# How does a two-helix binder meet a greasy groove with a charged rim?

What must a small protein bring to a surface that is oily in the middle and charged at the edge? That is the problem posed by the target, a phage related protein from Bartonella. A binder has to bury greasy and aromatic side chains there while still satisfying the charges and exposed backbone groups around them. The structures and the binding outcomes described here all come from computer prediction; none has been measured.

Target sequence: MIDYFFFPEKITQQAPVEFAIPVFDLRVYCKEISASVVPDMKKEVYQHCFNLESEAYFAIREMWDRLSDSAKKRCLTMVRPGDGNYFLLRDCFLNEQENKKGKIRNYF

Starting binder, a 68-residue minibinder: MIDIEKMSDSERERYYKYRFAIKLLELIEKTASPEKREKVERSKREIESQLREFERIVEERQEEEENQ

In silico complex, binder last:
């Protein structure tokens, strides 16, 4: 389980101006996701959850500087910090780049 | 029926957790052995049932708000 590199709390709250990529606790989030499945699927669901969320995080990092402030504001309002769902956040940002209404197309 | 933009923050979090669990199970199902597919289907059905009930509750709350 890889749970430490992608959760650093590098919050420098001295300058409250810019949008930042949220820091989600993927262990907490993916444990909650896996809790809803039958026992013999929990470990596999957890691992897939962690892998997909990690991939989404890196995809967000790749696109971050190309996103407008309005896209960041809209999508970050939809996906709360601390709950972990980089997959949803990535889909929101991808939809914004395609110039389509942001809430419909690919939220799964 | 439901309006995602009118969901509370906690309702949205729960909604997307259900949706994401279903998505993960669908991905696992694509490479699953026949034996595992039965387990995946059962888990999916259970979560889908919970999601439908959650959606009913949210829809009723939203209708109450529109009637005030």
């Amino acid at each position: 389980m890889i749970d430490y590199f992608f959760f650093p709390e590098k919050i420098t709250q001295q300058a409250p101006v810019e949008f930042a990529i949220p820091v989600f606790d993927l262990r907490v989030y993916c444990k909650e996701i896996s809790a809803s499945v039958v026992p013999d699927m929990k470990k596999e669901v957890y691992q897939h959850c962690f892998n997909l969320e990690s991939e989404a995080y890196f995809a967000i990092r790749e696109m971050w500087d190309r996103l407008s402030d309005s896209a960041k504001k809209r999508c970050l309002t939809m996906v709360r910090p601390g709950d972990g769902n980089y997959f949803l956040l990535r889909d929101c940002f991808l939809n914004e780049q395609e110039n389509k209404k942001g809430k419909i197309r690919n939220y799964f | 029926m439901i309006d995602i933009e009118k969901m509370s923050d906690s309702e949205r979090e729960r909604y997307y957790k259900y949706r994401f669990a279903i998505k993960l199970l669908e991905l696992i199902e694509k490479t699953a052995s026949p034996e595992k597919r039965e387990k995946v289907e059962r888990s999916k059905r259970e979560i889908e049932s919970q999601l439908r009930e959650f959606e009913r509750i949210v829809e009723e709350r939203q209708e109450e708000e529109e009637n005030q």

Which target residues matter? The groove is lined by Tyr29, Ile33, Cys49, Leu52, Phe87, Leu88 and Phe108. Around it lie the acids Glu32, Asp40 and Glu44, the base Arg80, and the loop residues Val37, Val38, Asn106 and Tyr107. The binder lays two helices against this surface. The starting design is the first incumbent, and each variant is compared with the incumbent of its moment.

## Ser43→Gln

Does predicted binding rise after Ser43→Gln? Ser43 is on the binder's second helix, where its small side chain touches only the target's Val38.

Prediction: Yes, it rises plainly, and the mutation is carried forward. Gln43 reaches Val37, Val38 and Met41 of the target, and its side chain hydrogen-bonds to the backbone of Val38. The likely reason is that a longer, polar side chain can both cover this loop and satisfy a backbone group.

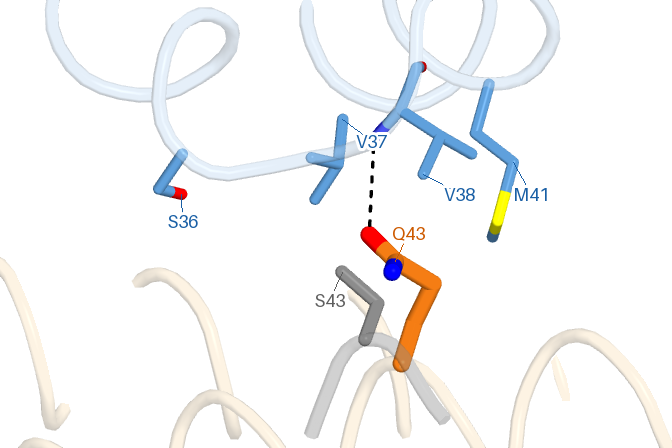
Close-up of Ser43→Gln (old side chain gray, new one orange) beside target residues Ser36, Val37, Val38 and Met41 (blue). Here and below, any dashes link polar atoms that lie close in one sampled model; the text goes by what most predictions agree on, which may be fewer bonds.

## Tyr15→Ile/Lys36→His

Is predicted binding lower or higher after Tyr15→Ile/Lys36→His? Tyr15, on the first helix, packs against and hydrogen-bonds to the target's Asn106. Lys36, on the second helix, forms a salt bridge with the target's Glu44.

Prediction: Lower, so the incumbent stays. Ile15 has no lasting contact with the target, while His36 keeps a hydrogen bond to Glu44. Isoleucine cannot hydrogen-bond through its side chain, and histidine is a weaker partner for an acid than lysine, so either mutation may contribute. The pair cannot be separated here.

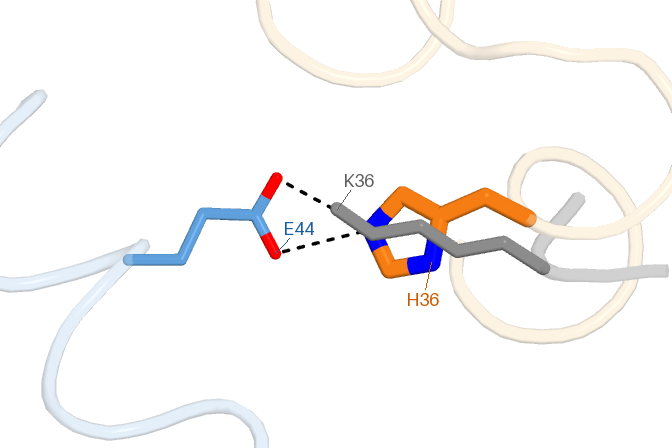
Close-up of Lys36→His beside the target's Glu44.

## Tyr16→Lys

Is it true that Tyr16→Lys would leave binding to the target unaffected? Tyr16 sits on the first helix, with its ring against the target's Leu88, Tyr107 and Phe108.

Prediction: No, binding would drop sharply, and the mutation is dropped. Lys16 gains a salt bridge with the target's Asp83 but keeps only Leu88 from the old greasy contacts. The new charge pair probably cannot repay the loss of an aromatic side chain among aromatic neighbors.

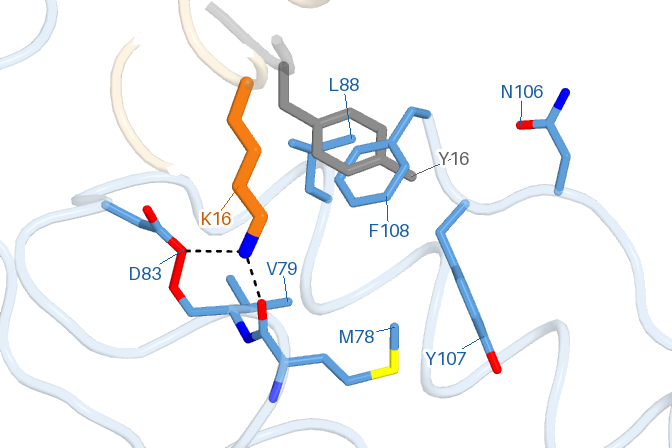
Close-up of Tyr16→Lys beside target residues Met78, Val79, Asp83, Leu88, Asn106, Tyr107 and Phe108.

## Lys39→Thr

Does Lys39→Thr disrupt the binder's predicted association with the target? Lys39 is on the second helix, in a salt bridge with the target's Asp40 and in contact with Met41.

Prediction: No, association is essentially unaffected, and the incumbent stays. Thr39 loses the charge pair but still rests against Met41. This salt bridge probably lies where water competes for the charges, so it adds little.

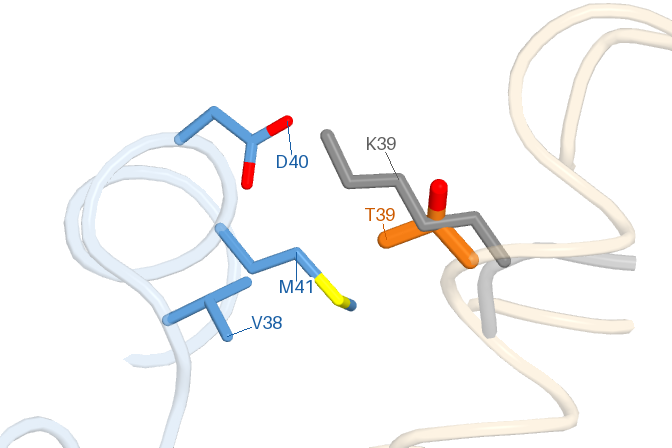
Close-up of Lys39→Thr beside target residues Val38, Asp40 and Met41.

## Gln43→Trp

Does predicted binding rise after Gln43→Trp? In the incumbent, Gln43 covers the target's Val37, Val38 and Met41 and hydrogen-bonds to Val38's backbone.

Prediction: No, it falls by a large margin, and Gln43 remains. Trp43 touches Ser36 and Val37 but loses Val38, Met41 and the hydrogen bond. The likely trouble is size: the bulky ring does not settle where the slimmer glutamine does.

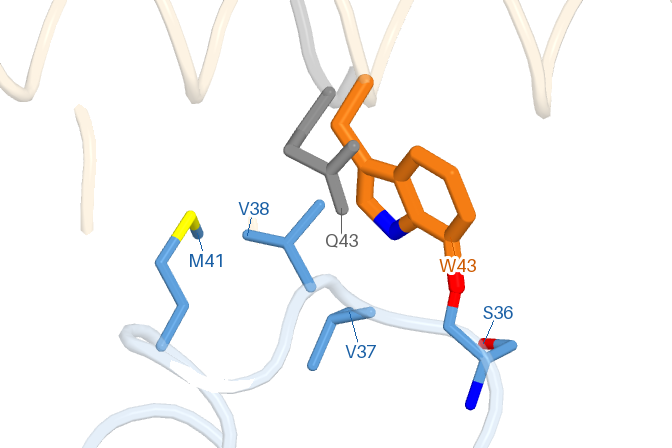
Close-up of Gln43→Trp beside target residues Ser36, Val37, Val38 and Met41.

## Ala21→Thr/Leu24→Ile

Is predicted binding lower or higher after Ala21→Thr/Leu24→Ile? Both residues are on the first helix. Ala21 only grazes the target's Ile33 and Ser36, whereas Leu24 packs against His48 and Cys49.

Prediction: Higher, plainly so, and both mutations join Ser43→Gln in the incumbent. Ile24 keeps its neighbors and adds the target's Val45; Thr21 still makes only glancing contact, now including Val37. The branched isoleucine may fill its greasy spot better, but the variant does not show which mutation helps.

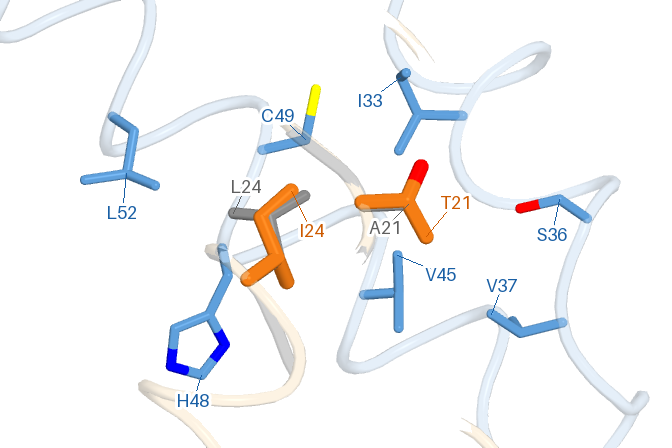
Close-up of Leu24→Ile and Ala21→Thr beside target residues Ile33, Ser36, Val37, Val45, His48, Cys49 and Leu52.

## Tyr16→Leu

Is it true that Tyr16→Leu would leave binding unaffected? Tyr16 now packs against the target's Leu88, Tyr107 and Phe108 and hydrogen-bonds to the backbone of Arg105.

Prediction: No, binding would drop, and Tyr16 stays. Leu16 touches the same three side chains but makes no hydrogen bond. The contact list alone does not settle the cause; the missing aromatic ring is a plausible one, since leucine is greasy but not flat.

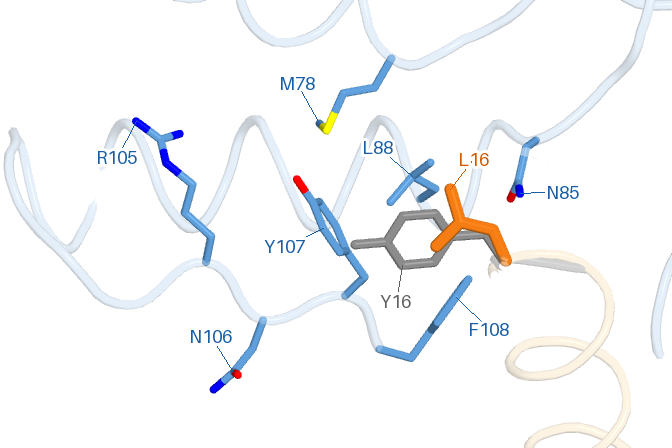
Close-up of Tyr16→Leu beside target residues Met78, Asn85, Leu88, Arg105, Asn106, Tyr107 and Phe108.

## Phe20→Ile

Does Phe20→Ile disrupt the binder's predicted association with the target? Phe20, on the first helix, is deeply engaged, touching the target's Tyr29, Ile33, Cys49, Leu52, Glu53, Phe87 and Phe108.

Prediction: Yes, association is disrupted, and Phe20 stays. Ile20 keeps only Ile33 and Phe87. The smaller side chain probably leaves much of the groove unfilled.

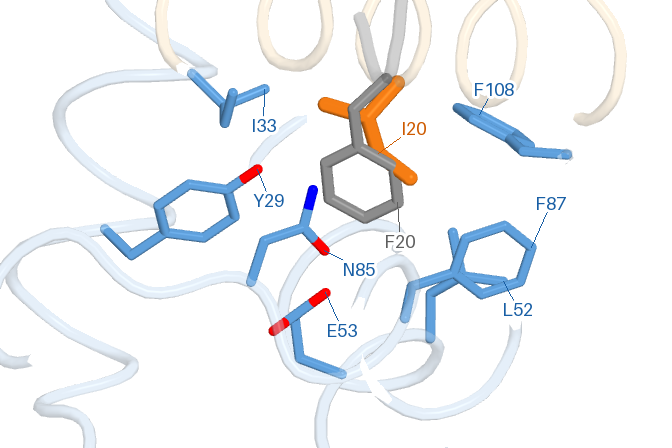
Close-up of Phe20→Ile beside target residues Tyr29, Ile33, Leu52, Glu53, Asn85, Phe87 and Phe108.

## Arg19→Met/Leu25→Phe

Does predicted binding rise after Arg19→Met/Leu25→Phe? Arg19, on the first helix, hydrogen-bonds to the target's Asn106 and to the backbone of Tyr107 and Phe108, and also packs on Phe108. Leu25, further along, only brushes Met41 and Val45.

Prediction: No, it falls by a large margin, and neither mutation is kept. Met19 makes just slight contact with Phe108, while Phe25 gains contact with Val37, Met41 and Val45. Methionine cannot replace arginine's hydrogen bonds, a likely part of the loss, though the share due to Phe25 is unknown.

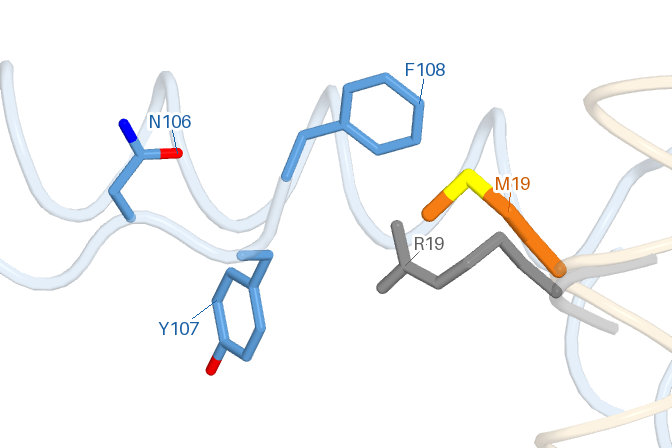
Close-up of Arg19→Met beside target residues Asn106, Tyr107 and Phe108.

## Tyr16→Phe

Is predicted binding lower or higher after Tyr16→Phe? The mutation removes only the hydroxyl of Tyr16, whose side chain hydrogen-bonds to Arg105's backbone and packs against the target's Leu88, Tyr107 and Phe108.

Prediction: Neither; it is essentially the same, and the incumbent stays. Phe16 loses the hydrogen bond but keeps all three packing contacts and adds Met78. The aromatic ring, rather than the hydroxyl, seems to be what counts here.

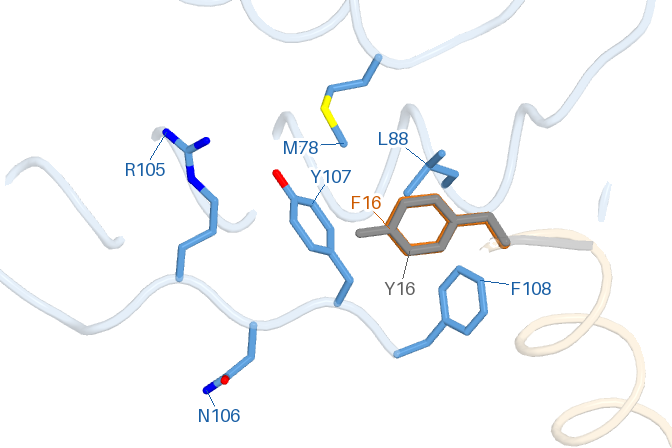
Close-up of Tyr16→Phe beside target residues Met78, Leu88, Arg105, Asn106, Tyr107 and Phe108.

## Arg12→Trp/Arg19→Asn

Is it true that Arg12→Trp/Arg19→Asn would leave binding unaffected? Arg12, near the start of the first helix, packs on the target's Met78 and hydrogen-bonds to its backbone. Arg19 holds Asn106, Phe108 and the backbone of Tyr107 and Phe108.

Prediction: No, binding would drop, and both arginines stay. Trp12 moves to the target's Leu88 and Arg105, and Asn19 keeps only packing on Phe108. Asparagine is probably too short to do arginine's work, but the two mutations are not tested apart.

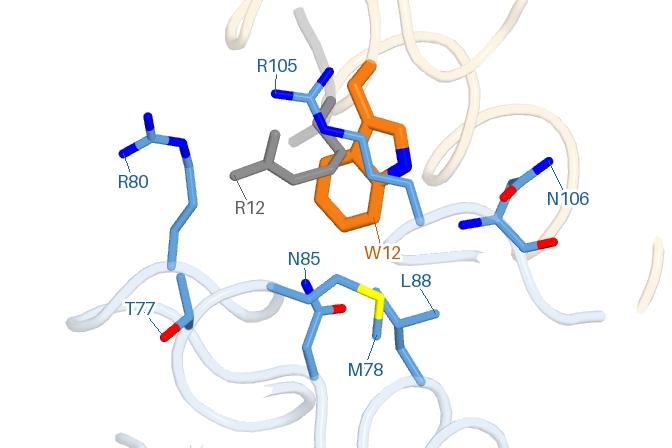
Close-up of Arg12→Trp beside target residues Thr77, Met78, Arg80, Asn85, Leu88, Arg105 and Asn106.

## Glu5→Asp

Does Glu5→Asp disrupt the binder's predicted association with the target? Glu5 lies in the loop before the first helix and has no lasting contact with the target.

Prediction: No, association is essentially unaffected, and the incumbent stays. Asp5 makes no lasting contact either. The charge is unchanged and nothing at the interface depends on it, so a flat result is unsurprising.

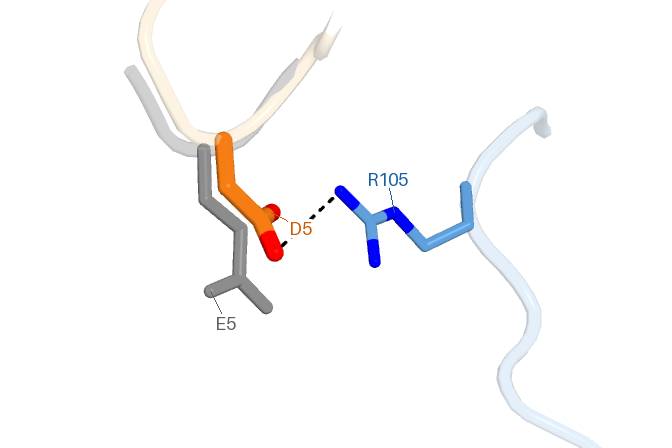
Close-up of Glu5→Asp beside the target's Arg105.

## Ile4→Phe

Does predicted binding rise after Ile4→Phe? Ile4, in the same opening loop, packs on the target's Asn106.

Prediction: No, it stays about flat, and Ile4 remains. Phe4 has no lasting contact with the target. Losing the old contact at so little cost suggests that it contributes little, perhaps because a greasy side chain gains little from a polar asparagine.

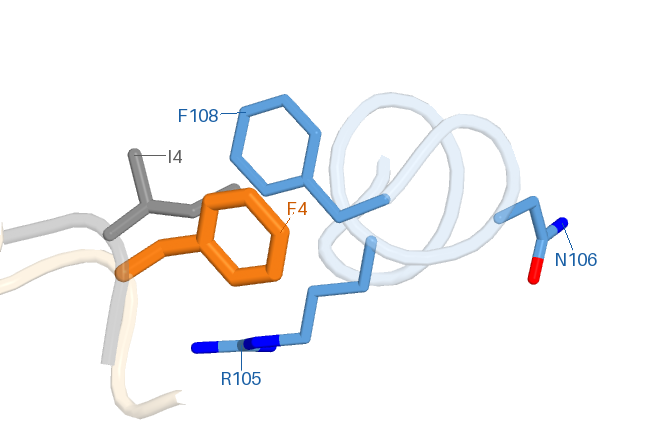
Close-up of Ile4→Phe beside target residues Arg105, Asn106 and Phe108.

## Leu27→Gln

Is predicted binding lower or higher after Leu27→Gln? Leu27, on the first helix, packs on the target's Leu52 alone.

Prediction: Neither; it is essentially the same, and the incumbent stays. Gln27 still packs on Leu52. With a single contact that survives the change, this position appears tolerant of a polar side chain.

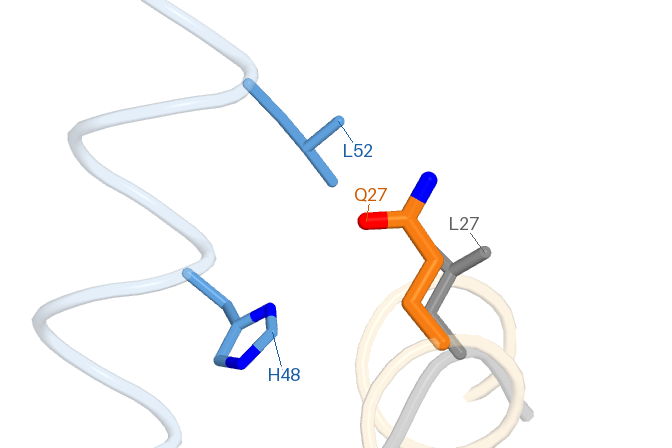
Close-up of Leu27→Gln beside target residues His48 and Leu52.

## Tyr16→Arg

Is it true that Tyr16→Arg would leave binding unaffected? Tyr16 is still the incumbent's aromatic contact with the target's Leu88, Tyr107 and Phe108.

Prediction: No, binding would drop, and Tyr16 stays. Arg16 keeps Leu88 but loses Tyr107, Phe108 and the hydrogen bond to Arg105's backbone. A charged, non-aromatic side chain is probably a poor substitute in this greasy setting.

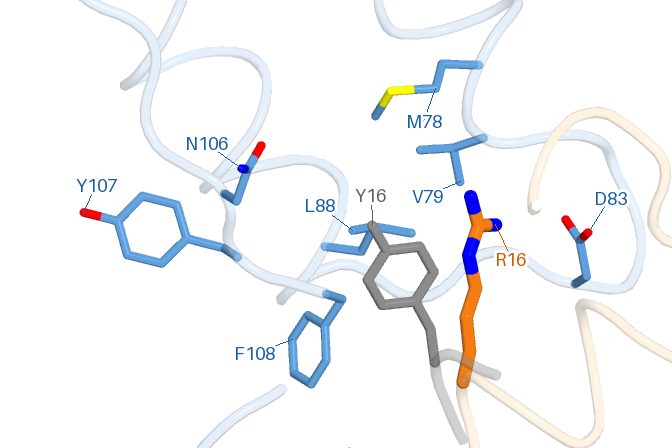
Close-up of Tyr16→Arg beside target residues Met78, Val79, Asp83, Leu88, Asn106, Tyr107 and Phe108.

## Arg19→Pro

Does Arg19→Pro disrupt the binder's predicted association with the target? The mutation replaces the arginine that hydrogen-bonds to Asn106 and to the backbone of Tyr107 and Phe108.

Prediction: Yes, association is disrupted, and Arg19 stays. Pro19 has no lasting contact with the target. Arginine's lost bonds are one likely cause; proline's poor fit within a helix is another, and this variant cannot tell them apart.

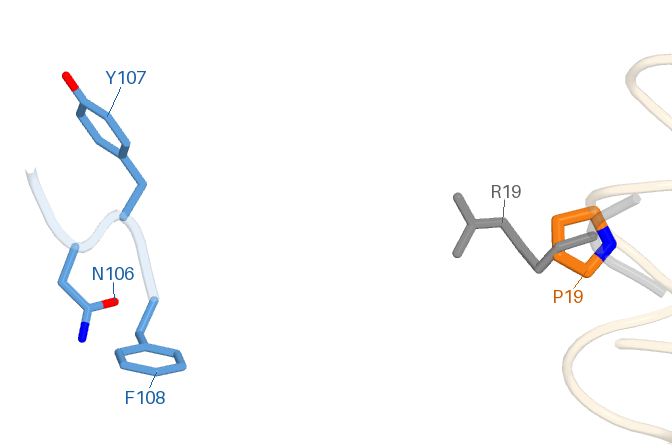
Close-up of Arg19→Pro beside target residues Asn106, Tyr107 and Phe108.

## Ile47→Leu

Does predicted binding rise after Ile47→Leu? Ile47, on the second helix, packs on the target's Ser36.

Prediction: No, it stays about flat, and Ile47 remains. Leu47 makes only light contact with Ser36 and Val37. The two side chains are equally greasy and similar in size, which fits the small effect.

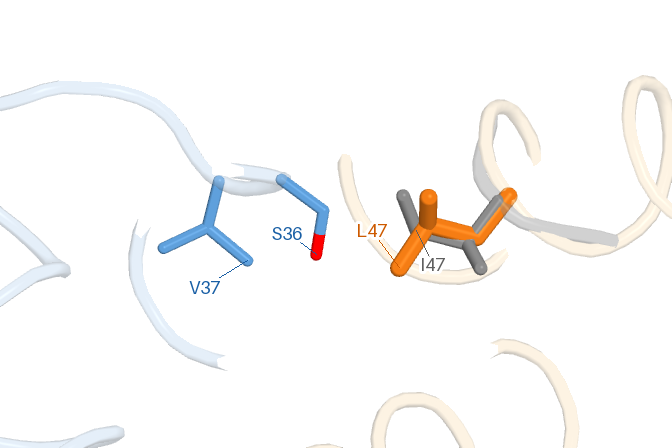
Close-up of Ile47→Leu beside target residues Ser36 and Val37.

## Lys17→Tyr/Lys39→His

Is predicted binding lower or higher after Lys17→Tyr/Lys39→His? Lys17, on the first helix, packs on the target's Tyr29 and Ile33 and pairs its charge with Glu32. Lys39 pairs with Asp40 and touches Met41.

Prediction: Lower, by a large margin, and both lysines stay. Tyr17 hydrogen-bonds to Glu32's backbone and loses Tyr29; His39 keeps contact with Asp40 and Met41. Losing the positive charge beside Glu32 is a plausible cause, especially as Lys39→Thr costs little, but the pair leaves some doubt.

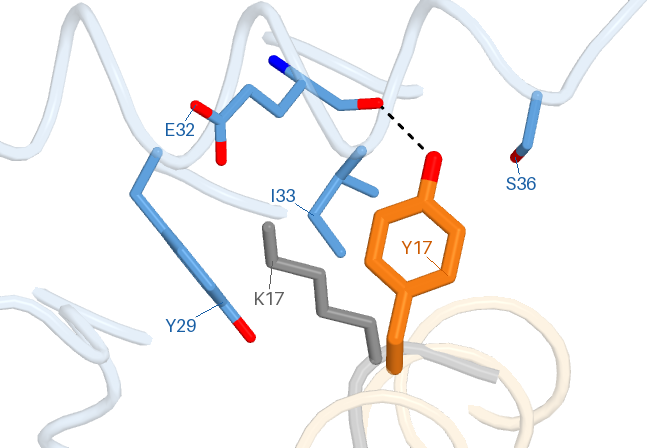
Close-up of Lys17→Tyr beside target residues Tyr29, Glu32, Ile33 and Ser36.

## Arg19→Phe/Lys39→Arg

Is it true that Arg19→Phe/Lys39→Arg would leave binding unaffected? Arg19 makes its hydrogen bonds to the target's Asn106, Tyr107 and Phe108, and Lys39 pairs with Asp40.

Prediction: No, binding would drop, and the incumbent stays. Phe19 only skims Phe108, while Arg39 preserves the salt bridge with Asp40. The loss of arginine's hydrogen bonds at position 19 is the likelier reason, though the mutations come together.

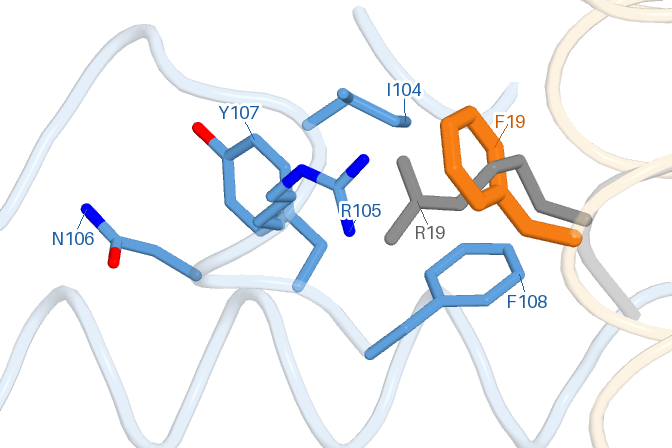
Close-up of Arg19→Phe beside target residues Ile104, Arg105, Asn106, Tyr107 and Phe108.

## Which design stands at the end?

The best design combines Ser43→Gln, Ala21→Thr and Leu24→Ile. It is predicted to bind far better than the starting binder, with a confidently modelled interface.

Final binder: MIDIEKMSDSERERYYKYRFTIKILELIEKTASPEKREKVERQKREIESQLREFERIVEERQEEEENQ

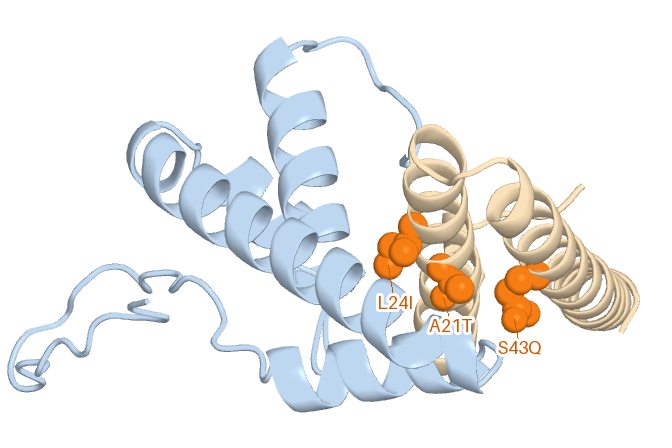
The whole final complex, target pale blue and binder pale orange, with the side chains that differ from the start shown as orange spheres.

## What does this target want from a binder?

Which positions carry the interface? The predictions favor a large aromatic at position 20 to fill the groove, and an aromatic ring at 16 against Leu88, Tyr107 and Phe108. Tyrosine and phenylalanine serve about equally at 16, while leucine, lysine and arginine all cost binding.

Where does polarity belong? Arginine is favored at 19, beside Asn106 and the backbone of Tyr107 and Phe108. Every replacement there lowers predicted binding, although only proline is tried alone, and proline may also disturb the helix. Glutamine is favored at 43, where serine does less and tryptophan does much worse. Lysine at 17, facing Glu32, looks worth keeping, with the doubt that its only test is a paired one. Isoleucine at 24 and threonine at 21 are favored as a pair.

Where is there freedom? Positions 4, 5, 27, 39 and 47 each tolerate a single change with little predicted effect, so a visible contact, even a salt bridge, is not always an important one.

What is best avoided? The predictions speak against charge in place of the ring at 16, a smaller side chain at 20, and bulk at 43.